# Fitting a minibinder to a spermine/spermidine acetyltransferase

Let me begin with a phenylalanine. It sat on a helix of our target, a spermine/spermidine acetyltransferase from Bacillota, and two helices of a 94-residue minibinder closed around it. All the structures and binding effects I describe came from prediction, and none from the bench.

Here is the target: MIHLEQVTKDNWKRAIFVTSDIKDKYPLIENWVMSAAFSIVQSVYETEWDYRIIMDDNHVIGGVLYGIWDYNGTKRYLLCRFVIDVNYQGKGLGQKALPIILRYMYEQYKCNDIYLTVEKSNSRAIHIYEKYGFIATGEVDEGEEVYVLRR

And the starting binder: MKKEDFEKVIEGLIELGREKGMSEESLKEYKELLNKYIDGFFEAPPEKMALYAVKAFNLMLKLLFDLGMSKEEAQEEIQAFLDLVEKRIEEVSQ

Computed backbone of the complex, before any changes:
């Protein structure tokens, strides 16, 4: 059963190893910003962000960062850095995890709208998000397309 | 934990890279950056120690994946480092 957990003393050593790709050729210095370990540390210092590991029963299958983004004086609830671990990819687990992540955000924030950003070239992710009901806003943030799910 | 304990772990990883055929130039780059991040880990105020540990951790993962290791193999190779980080942070927090 897929669910979210906070990072704890008992699970952090498993949480930091979540990665979507082990064959990527990154520069030695610049690769770490998107990592699970960085996102976990970021959420400790930037309290508007929450990091959760994605569990399937007792297995860590992924991770997600979500939180509150102040966009020109307006609060937006943003889903970002949603990753399924390389060992669990190709099994539809991302599609199953998405509605569960959204439910946690709705319950936590009591919000109506959830935003995300996605690279324009990531047509598979865009297809999944649009199928779920996300709609492009027409906005661009740091080179990524902004989408919203309205309730 | 002392900095020398971390330096021993780093040297072990560099030797593993040498055994697996990584160039001395690449090994030098990895070693210099890893030692820089460990220096930062010991010099940083307690609230920033984890950031330096993350930088070292990600660099170690990159090294091991560049050597062709599986995720499971890399996890085993990094456990000593993670244990040292945990112990050092606990010592500073007391």
């Amino acid at each position: 059963m897929i669910h979210l957990e906070q990072v704890t003393k008992d699970n952090w050593k498993r949480a930091i190893f979540v990665t979507s790709d082990i064959k990527d050729k990154y520069p030695l210095i610049e690769n770490w910003v998107m990592s699970a370990a960085f996102s976990i540390v970021q959420s400790v210092y930037e309290t508007e962000w929450d990091y959760r590991i994605i569990m399937d029963d007792n297995h860590v299958i992924g991770g997600v960062l979500y939180g509150i983004w102040d966009y020109n004086g307006t609060k937006r609830y943003l889903l970002c850095r949603f990753v399924i671990d390389v060992n669990y990819q190709g099994k539809g687990l991302g599609q199953k995890a998405l509605p569960i992540i959204l439910r946690y955000m709705y319950e936590q924030y009591k919000c109506n709208d959830i935003y995300l950003t996605v690279e324009k070239s990531n047509s598979r992710a865009i297809h999944i998000y649009e199928k779920y009901g996300f709609i492009a806003t027409g906005e661009v943030d740091e080179g990524e397309e902004v989408y919203v799910l309205r309730r | 934990m002392k900095k020398e304990d971390f330096e021993k772990v780093i040297e072990g990883l560099i030797e593993l890279g040498r055994e697996k055929g990584m160039s001395e130039e690449s090994l030098k780059e990895y070693k210099e950056l890893l030692n820089k991040y460990i220096d930062g880990f010991f010099e940083a105020p307690p609230e920033k120690m984890a950031l330096y540990a993350v930088k070292a951790f990600n660099l170690m993962l990159k090294l091991l994946f560049d050597l062709g290791m599986s995720k499971e193999e890399a996890q085993e190779e990094i456990q000593a480092f993670l244990d040292l980080v945990e112990k050092r942070i606990e010592e500073v927090s007391q």

That phenylalanine was the target's F17, surrounded by the binder's F57, L61, K71, Q75, I78 and L82. Binder helix 3 also lay along the target's A37, F38 and V41, while helix 4 formed salt bridges with its K13 and D85. Each step swapped binder residues in the best design so far, which I call the parent.

## Step 1: L51->T and V54->I

In our computational screen, L51->T with V54->I was predicted to weaken binding sharply. Both original side chains had rested against the target's F38, with V54 also meeting A37 and V41. The variant could not be placed reliably. Threonine may have offered too little nonpolar surface, or isoleucine too much bulk. The parent stayed.

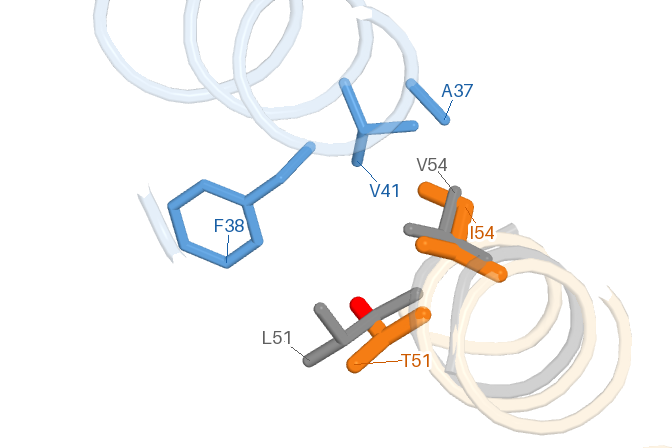
L51->T and V54->I near the target's A37, F38 and V41, with old side chains gray, new ones orange and target residues blue. In every panel, a dashed line is a polar contact in that particular model; the text goes by what most predictions agree on, which may be fewer bonds.

## Step 2: E29->Y and L82->H

Bottom line on E29->Y with L82->H: far poorer predicted binding. E29 had touched the target's L28, and L82 had lain against its K13, I16 and F17. No trustworthy arrangement emerged. A polar ring may have suited that greasy spot badly, though the tyrosine could share the blame.

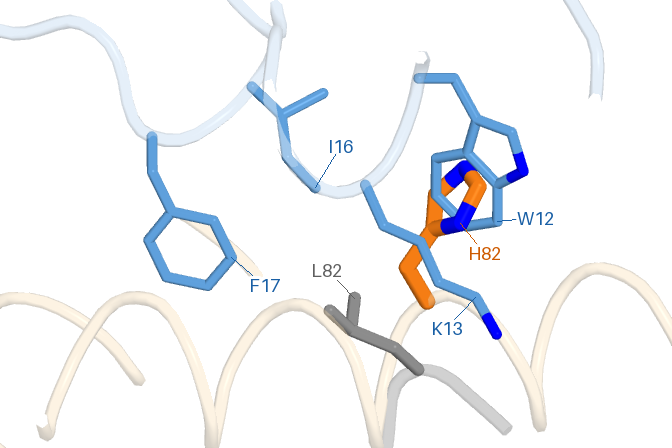
L82->H, laid onto the parent's pose, beside the target's W12, K13, I16 and F17.

## Step 3: K71->H, D83->T and E90->D

The thing to know about K71->H, D83->T and E90->D is that together they greatly weakened the modelled interaction. K71 had leaned on the target's F17, hydrogen-bonded to its backbone and paired with D85. D83 had paired with the target's K13, while E90 only grazed K9. Losing two charged partners plausibly explains why the binder's position became uncertain.

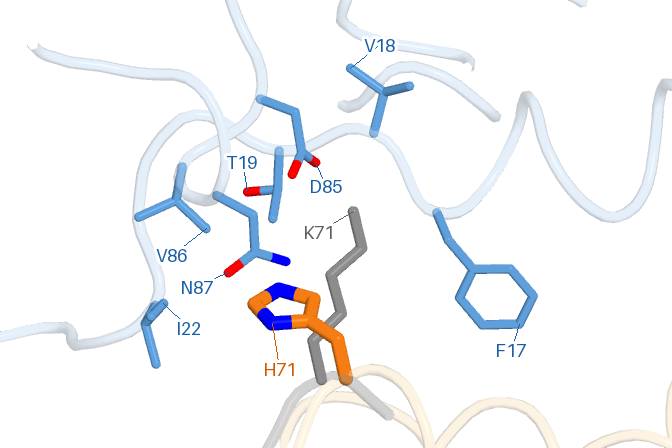
K71->H near the target's F17, D85 and N87.

## Step 4: L51->A, L59->A and E90->L

In our screen, L51->A, L59->A and E90->L were predicted to weaken binding. A51 gave up the target's F38 and merely brushed V41. A59 lost the target's L28, as did the binder's Y30, and L90 made no lasting contact. Trimming two leucines probably left too little nonpolar surface buried. The starting design remained the parent.

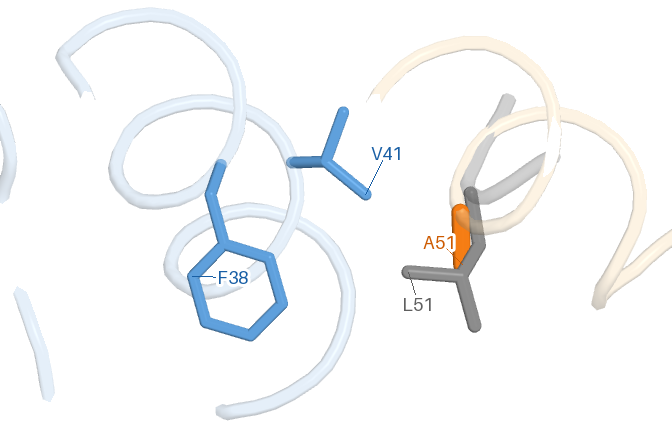
L51->A beside the target's F38 and V41.

## Step 5: E29->F, K71->R and Q75->Y

Bottom line on E29->F, K71->R and Q75->Y: much poorer computed binding. The original residues had met the target at L28, F17 and D85, and the variant found no convincing placement. Arginine kept the charge but changed the shape. Two larger side chains near the target's F17 may have crowded it, although no swap was tested alone.

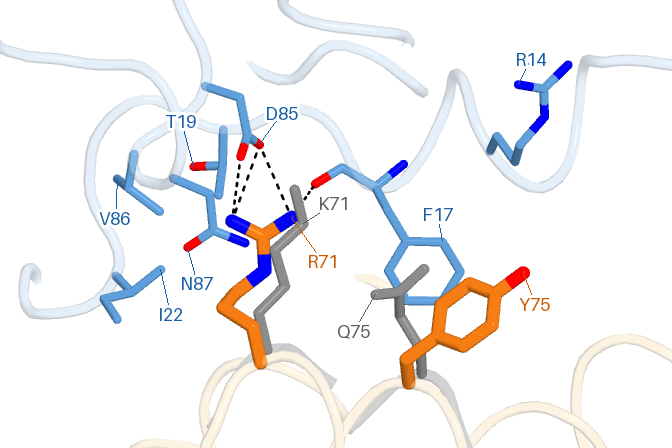
K71->R and Q75->Y near the target's F17, D85 and N87.

## Step 6: I78->F

The thing to know about I78->F is that it weakened the predicted interaction. Both side chains touched the target's F17, so the contacts alone did not explain the loss. My inference is that isoleucine already fitted, and the ring added bulk without finding another partner.

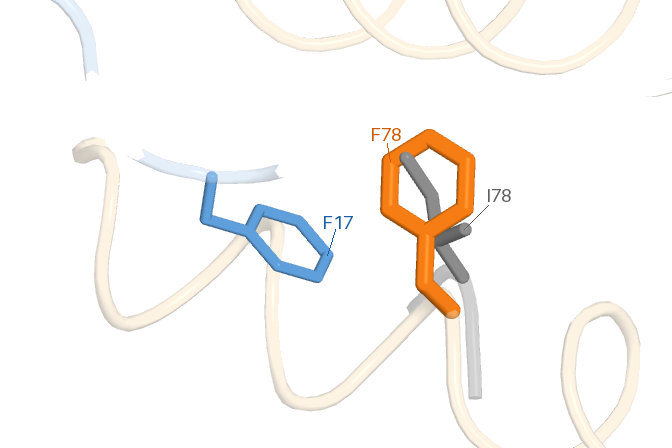
I78->F next to the target's F17.

## Step 7: L51->F and Q79->M

In our screen, L51->F with Q79->M was predicted to strengthen binding. Where leucine had met the target's F38, phenylalanine also reached V41, Q42 and Y45. M79, like the glutamine before it, only skimmed the target's K13. The binder's Y30 lost the target's L28, and E47 lost its backbone hydrogen bond to Y45.

A broad ring on a largely nonpolar patch seemed the likelier source of the gain, but the swaps came together. Both entered the new parent.

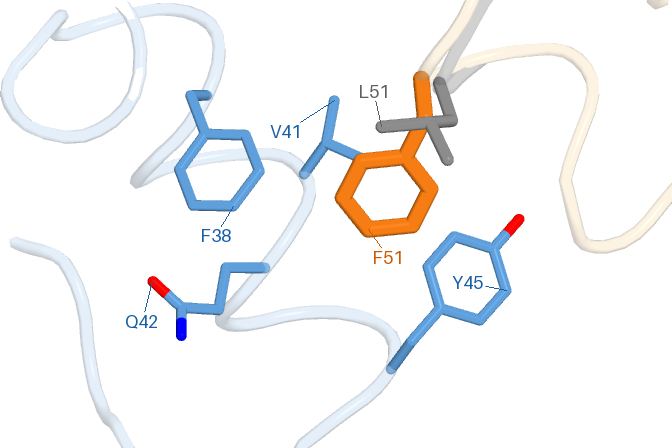
L51->F against the target's F38, V41, Q42 and Y45.

## Step 8: L82->V

Bottom line on L82->V: improved predicted binding. Valine kept the target's W12, K13 and I16 but let go of F17, which the binder's M79 now touched. Perhaps a smaller, still nonpolar side chain let helix 4 settle more comfortably. That would also fit the earlier setback with the bulkier, polar histidine. V82 was carried forward.

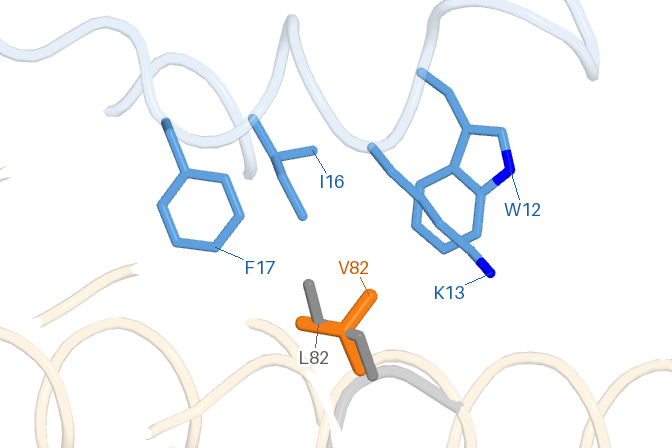
L82->V beside the target's W12, K13, I16 and F17.

## Step 9: F51->H, F57->P and L59->I

The thing to know about F51->H, F57->P and L59->I is that they severely weakened the modelled interaction, leaving no dependable arrangement. F51 had covered the patch around the target's F38, F57 had bridged its I16, F17 and A37, and L59 had only grazed I29. Proline is an obvious suspect, since it removes that bridging ring and tends to break helices. Still, the swaps could not be separated.

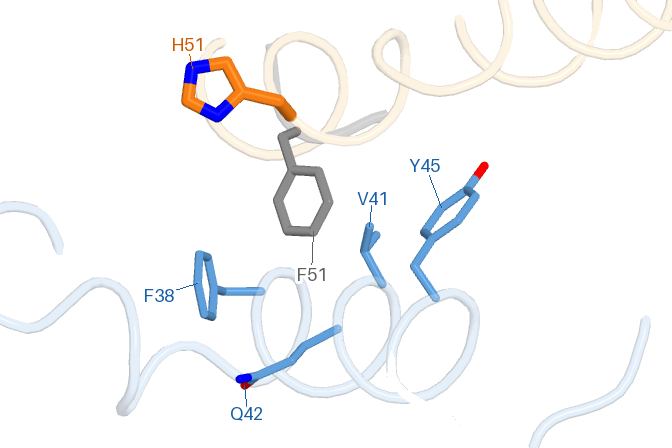
F51->H, laid onto the parent's pose, near the target's F38, V41, Q42 and Y45.

## Step 10: E86->L

In our screen, E86->L was predicted to weaken binding greatly. Leucine still touched the target's W12, but the salt bridge to K13 was gone, and the binder's V82 lost K13 and I16. New contacts from L59 to the target's L28 and from M79 to K13 did not compensate. Glutamate apparently did two jobs, resting on the tryptophan while pairing with the lysine. It stayed.

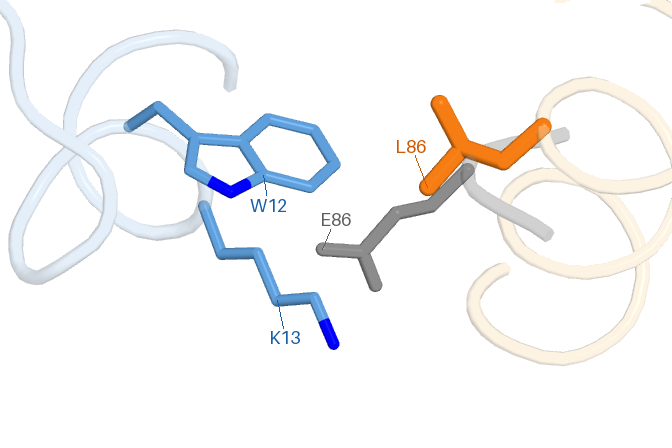
E86->L beside the target's W12 and K13.

## Step 11: D5->N and E47->D

Bottom line on D5->N with E47->D: predicted binding essentially unaffected. Position 5 had no steady partner either way, and the shorter acid at 47 still met the target's Y45. This edge of the interface seemed tolerant of a modest change. Neither swap was kept here.

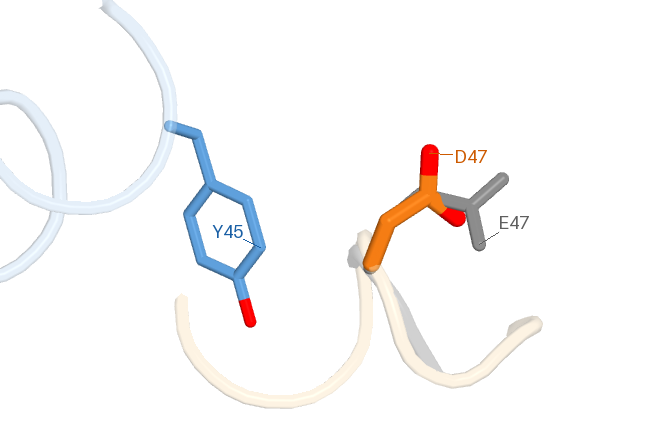
E47->D next to the target's Y45.

## Step 12: A50->M and N58->M

The thing to know about A50->M with N58->M is that it greatly weakened the computed interaction. M50 touched the target's V41, as alanine had. M58 lay against the target's W32 and S35 but lost asparagine's hydrogen bond to that serine. The missing bond may have mattered, or the extra bulk at either position.

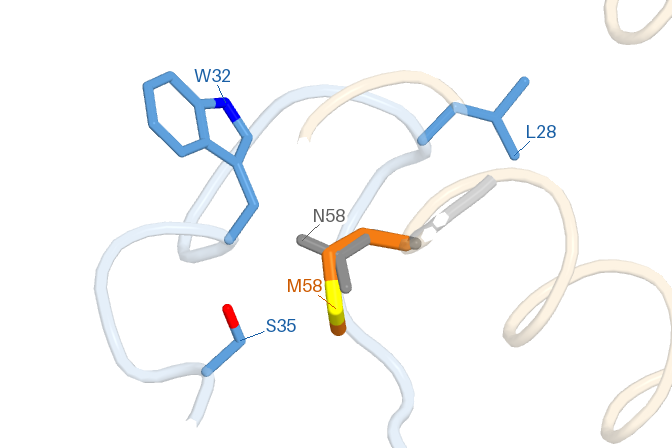
N58->M near the target's L28, W32 and S35.

## Step 13: A50->S, L61->K and E72->Y

In our screen, A50->S, L61->K and E72->Y were predicted to weaken binding drastically, and the binder's placement became doubtful. A50 had touched the target's V41, L61 had flanked F17, and E72 had hydrogen-bonded to N87. Putting a charge against F17 looked costly, though all three swaps altered a contact. The parent stood.

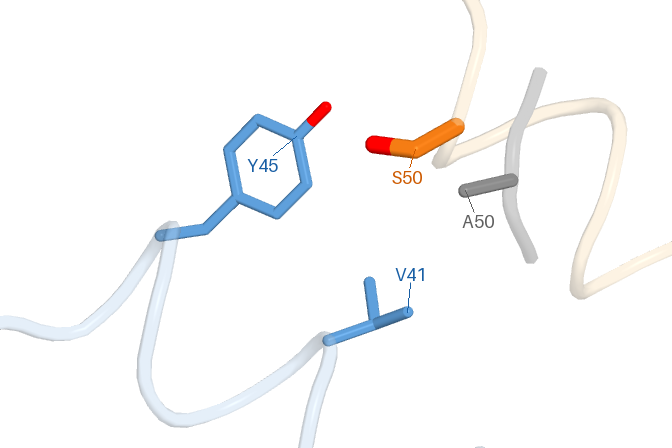
A50->S near the target's V41 and Y45.

## Step 14: D5->N, M49->A and N58->D

Bottom line on D5->N, M49->A and N58->D: improved predicted binding. Positions 5 and 49 had no steady target contact before or after. D58 kept the hydrogen bond to the target's S35 but left W32, and the binder's A50 lost V41.

The contacts did not explain this gain. A carboxylate may accept the serine's hydrogen bond better than an amide, and alanine may have steadied the helix, but neither idea was isolated. All three swaps joined the parent.

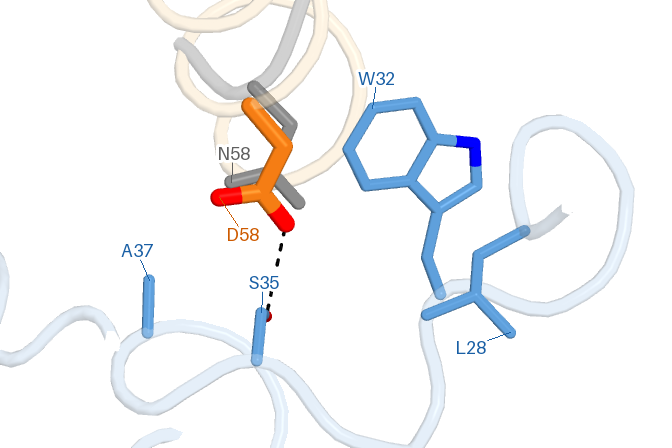
N58->D near the target's W32, S35 and A37.

## Step 15: K62->G, Q75->I and D83->W

The thing to know about K62->G, Q75->I and D83->W is that they weakened the predicted interaction. K62 by then had no steady partner, and glycine only brushed the target's P27. I75 kept contact with the target's F17. W83 leaned on the target's K13 in place of a salt bridge, and the binder's K71 lost its close packing with D85. The missing charge pair, or glycine loosening helix 3, could account for the decline.

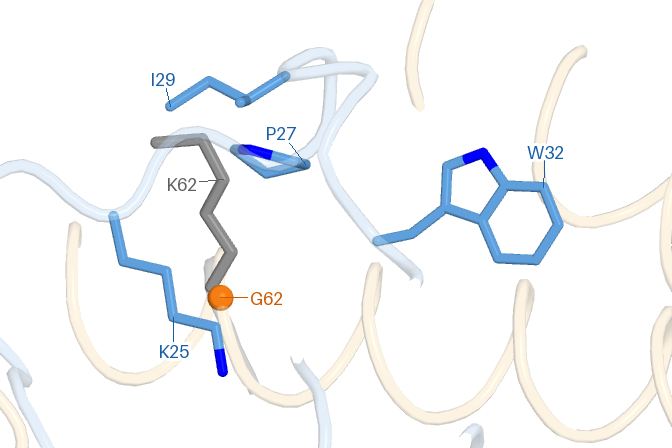
K62->G near the target's K25, P27, I29 and W32.

## Step 16: F51->Q

In our screen, F51->Q was predicted to weaken binding. The ring had covered the target's F38, V41 and Q42, whereas glutamine just grazed V41. This lone swap supported the idea that position 51 needed a broad nonpolar face, consistent with the earlier variants carrying threonine, alanine or histidine there. F51 stayed.

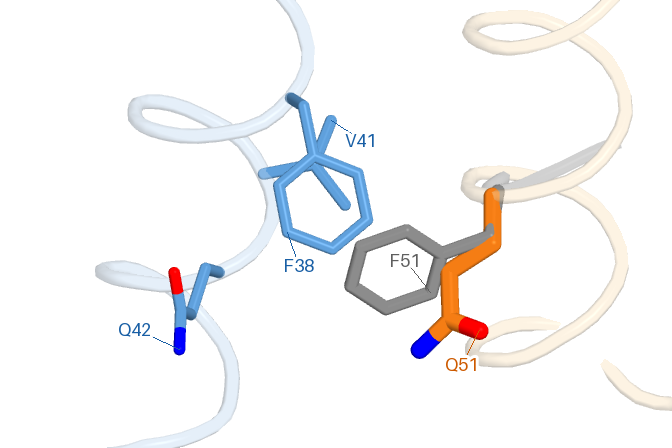
F51->Q beside the target's F38, V41 and Q42.

## The resulting design

The best design came from step 14 and carried D5->N, M49->A, L51->F, N58->D, Q79->M and L82->V. It was predicted to bind far better than the start, with a confidently modelled interface.

Here is its sequence: MKKENFEKVIEGLIELGREKGMSEESLKEYKELLNKYIDGFFEAPPEKAAFYAVKAFDLMLKLLFDLGMSKEEAQEEIMAFVDLVEKRIEEVSQ

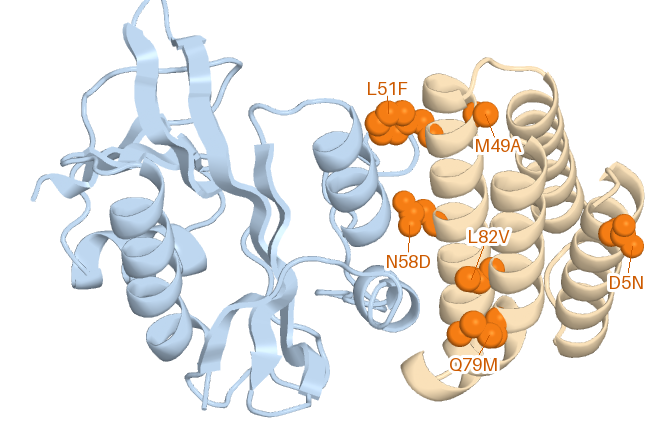
The final complex, with the target pale blue, the binder pale orange and side chains that differ from the start as orange spheres.

## What this target wants

So what should you take away? The predictions favored a close, largely nonpolar collar around the target's F17, formed by the binder's F57, L61, K71, Q75, I78 and M79. They favored phenylalanine at binder position 51, beside V54 on the target's F38 and V41, and a compact valine at 82 against W12, K13 and I16.

Around that core, the favored design had matched polar partners. The binder's E86 and D83 paired with the target's K13, K71 with D85 and the F17 backbone, E72 with N87, and a short hydrogen-bond acceptor at 58 with S35.

The clearest things to avoid, from single swaps, were a ring at binder position 78, glutamine at 51 and trading the acid at 86 for leucine. Combined swaps also cautioned, less directly, against replacing K71, burying a charge beside the target's F17, or putting proline or glycine into helix 3.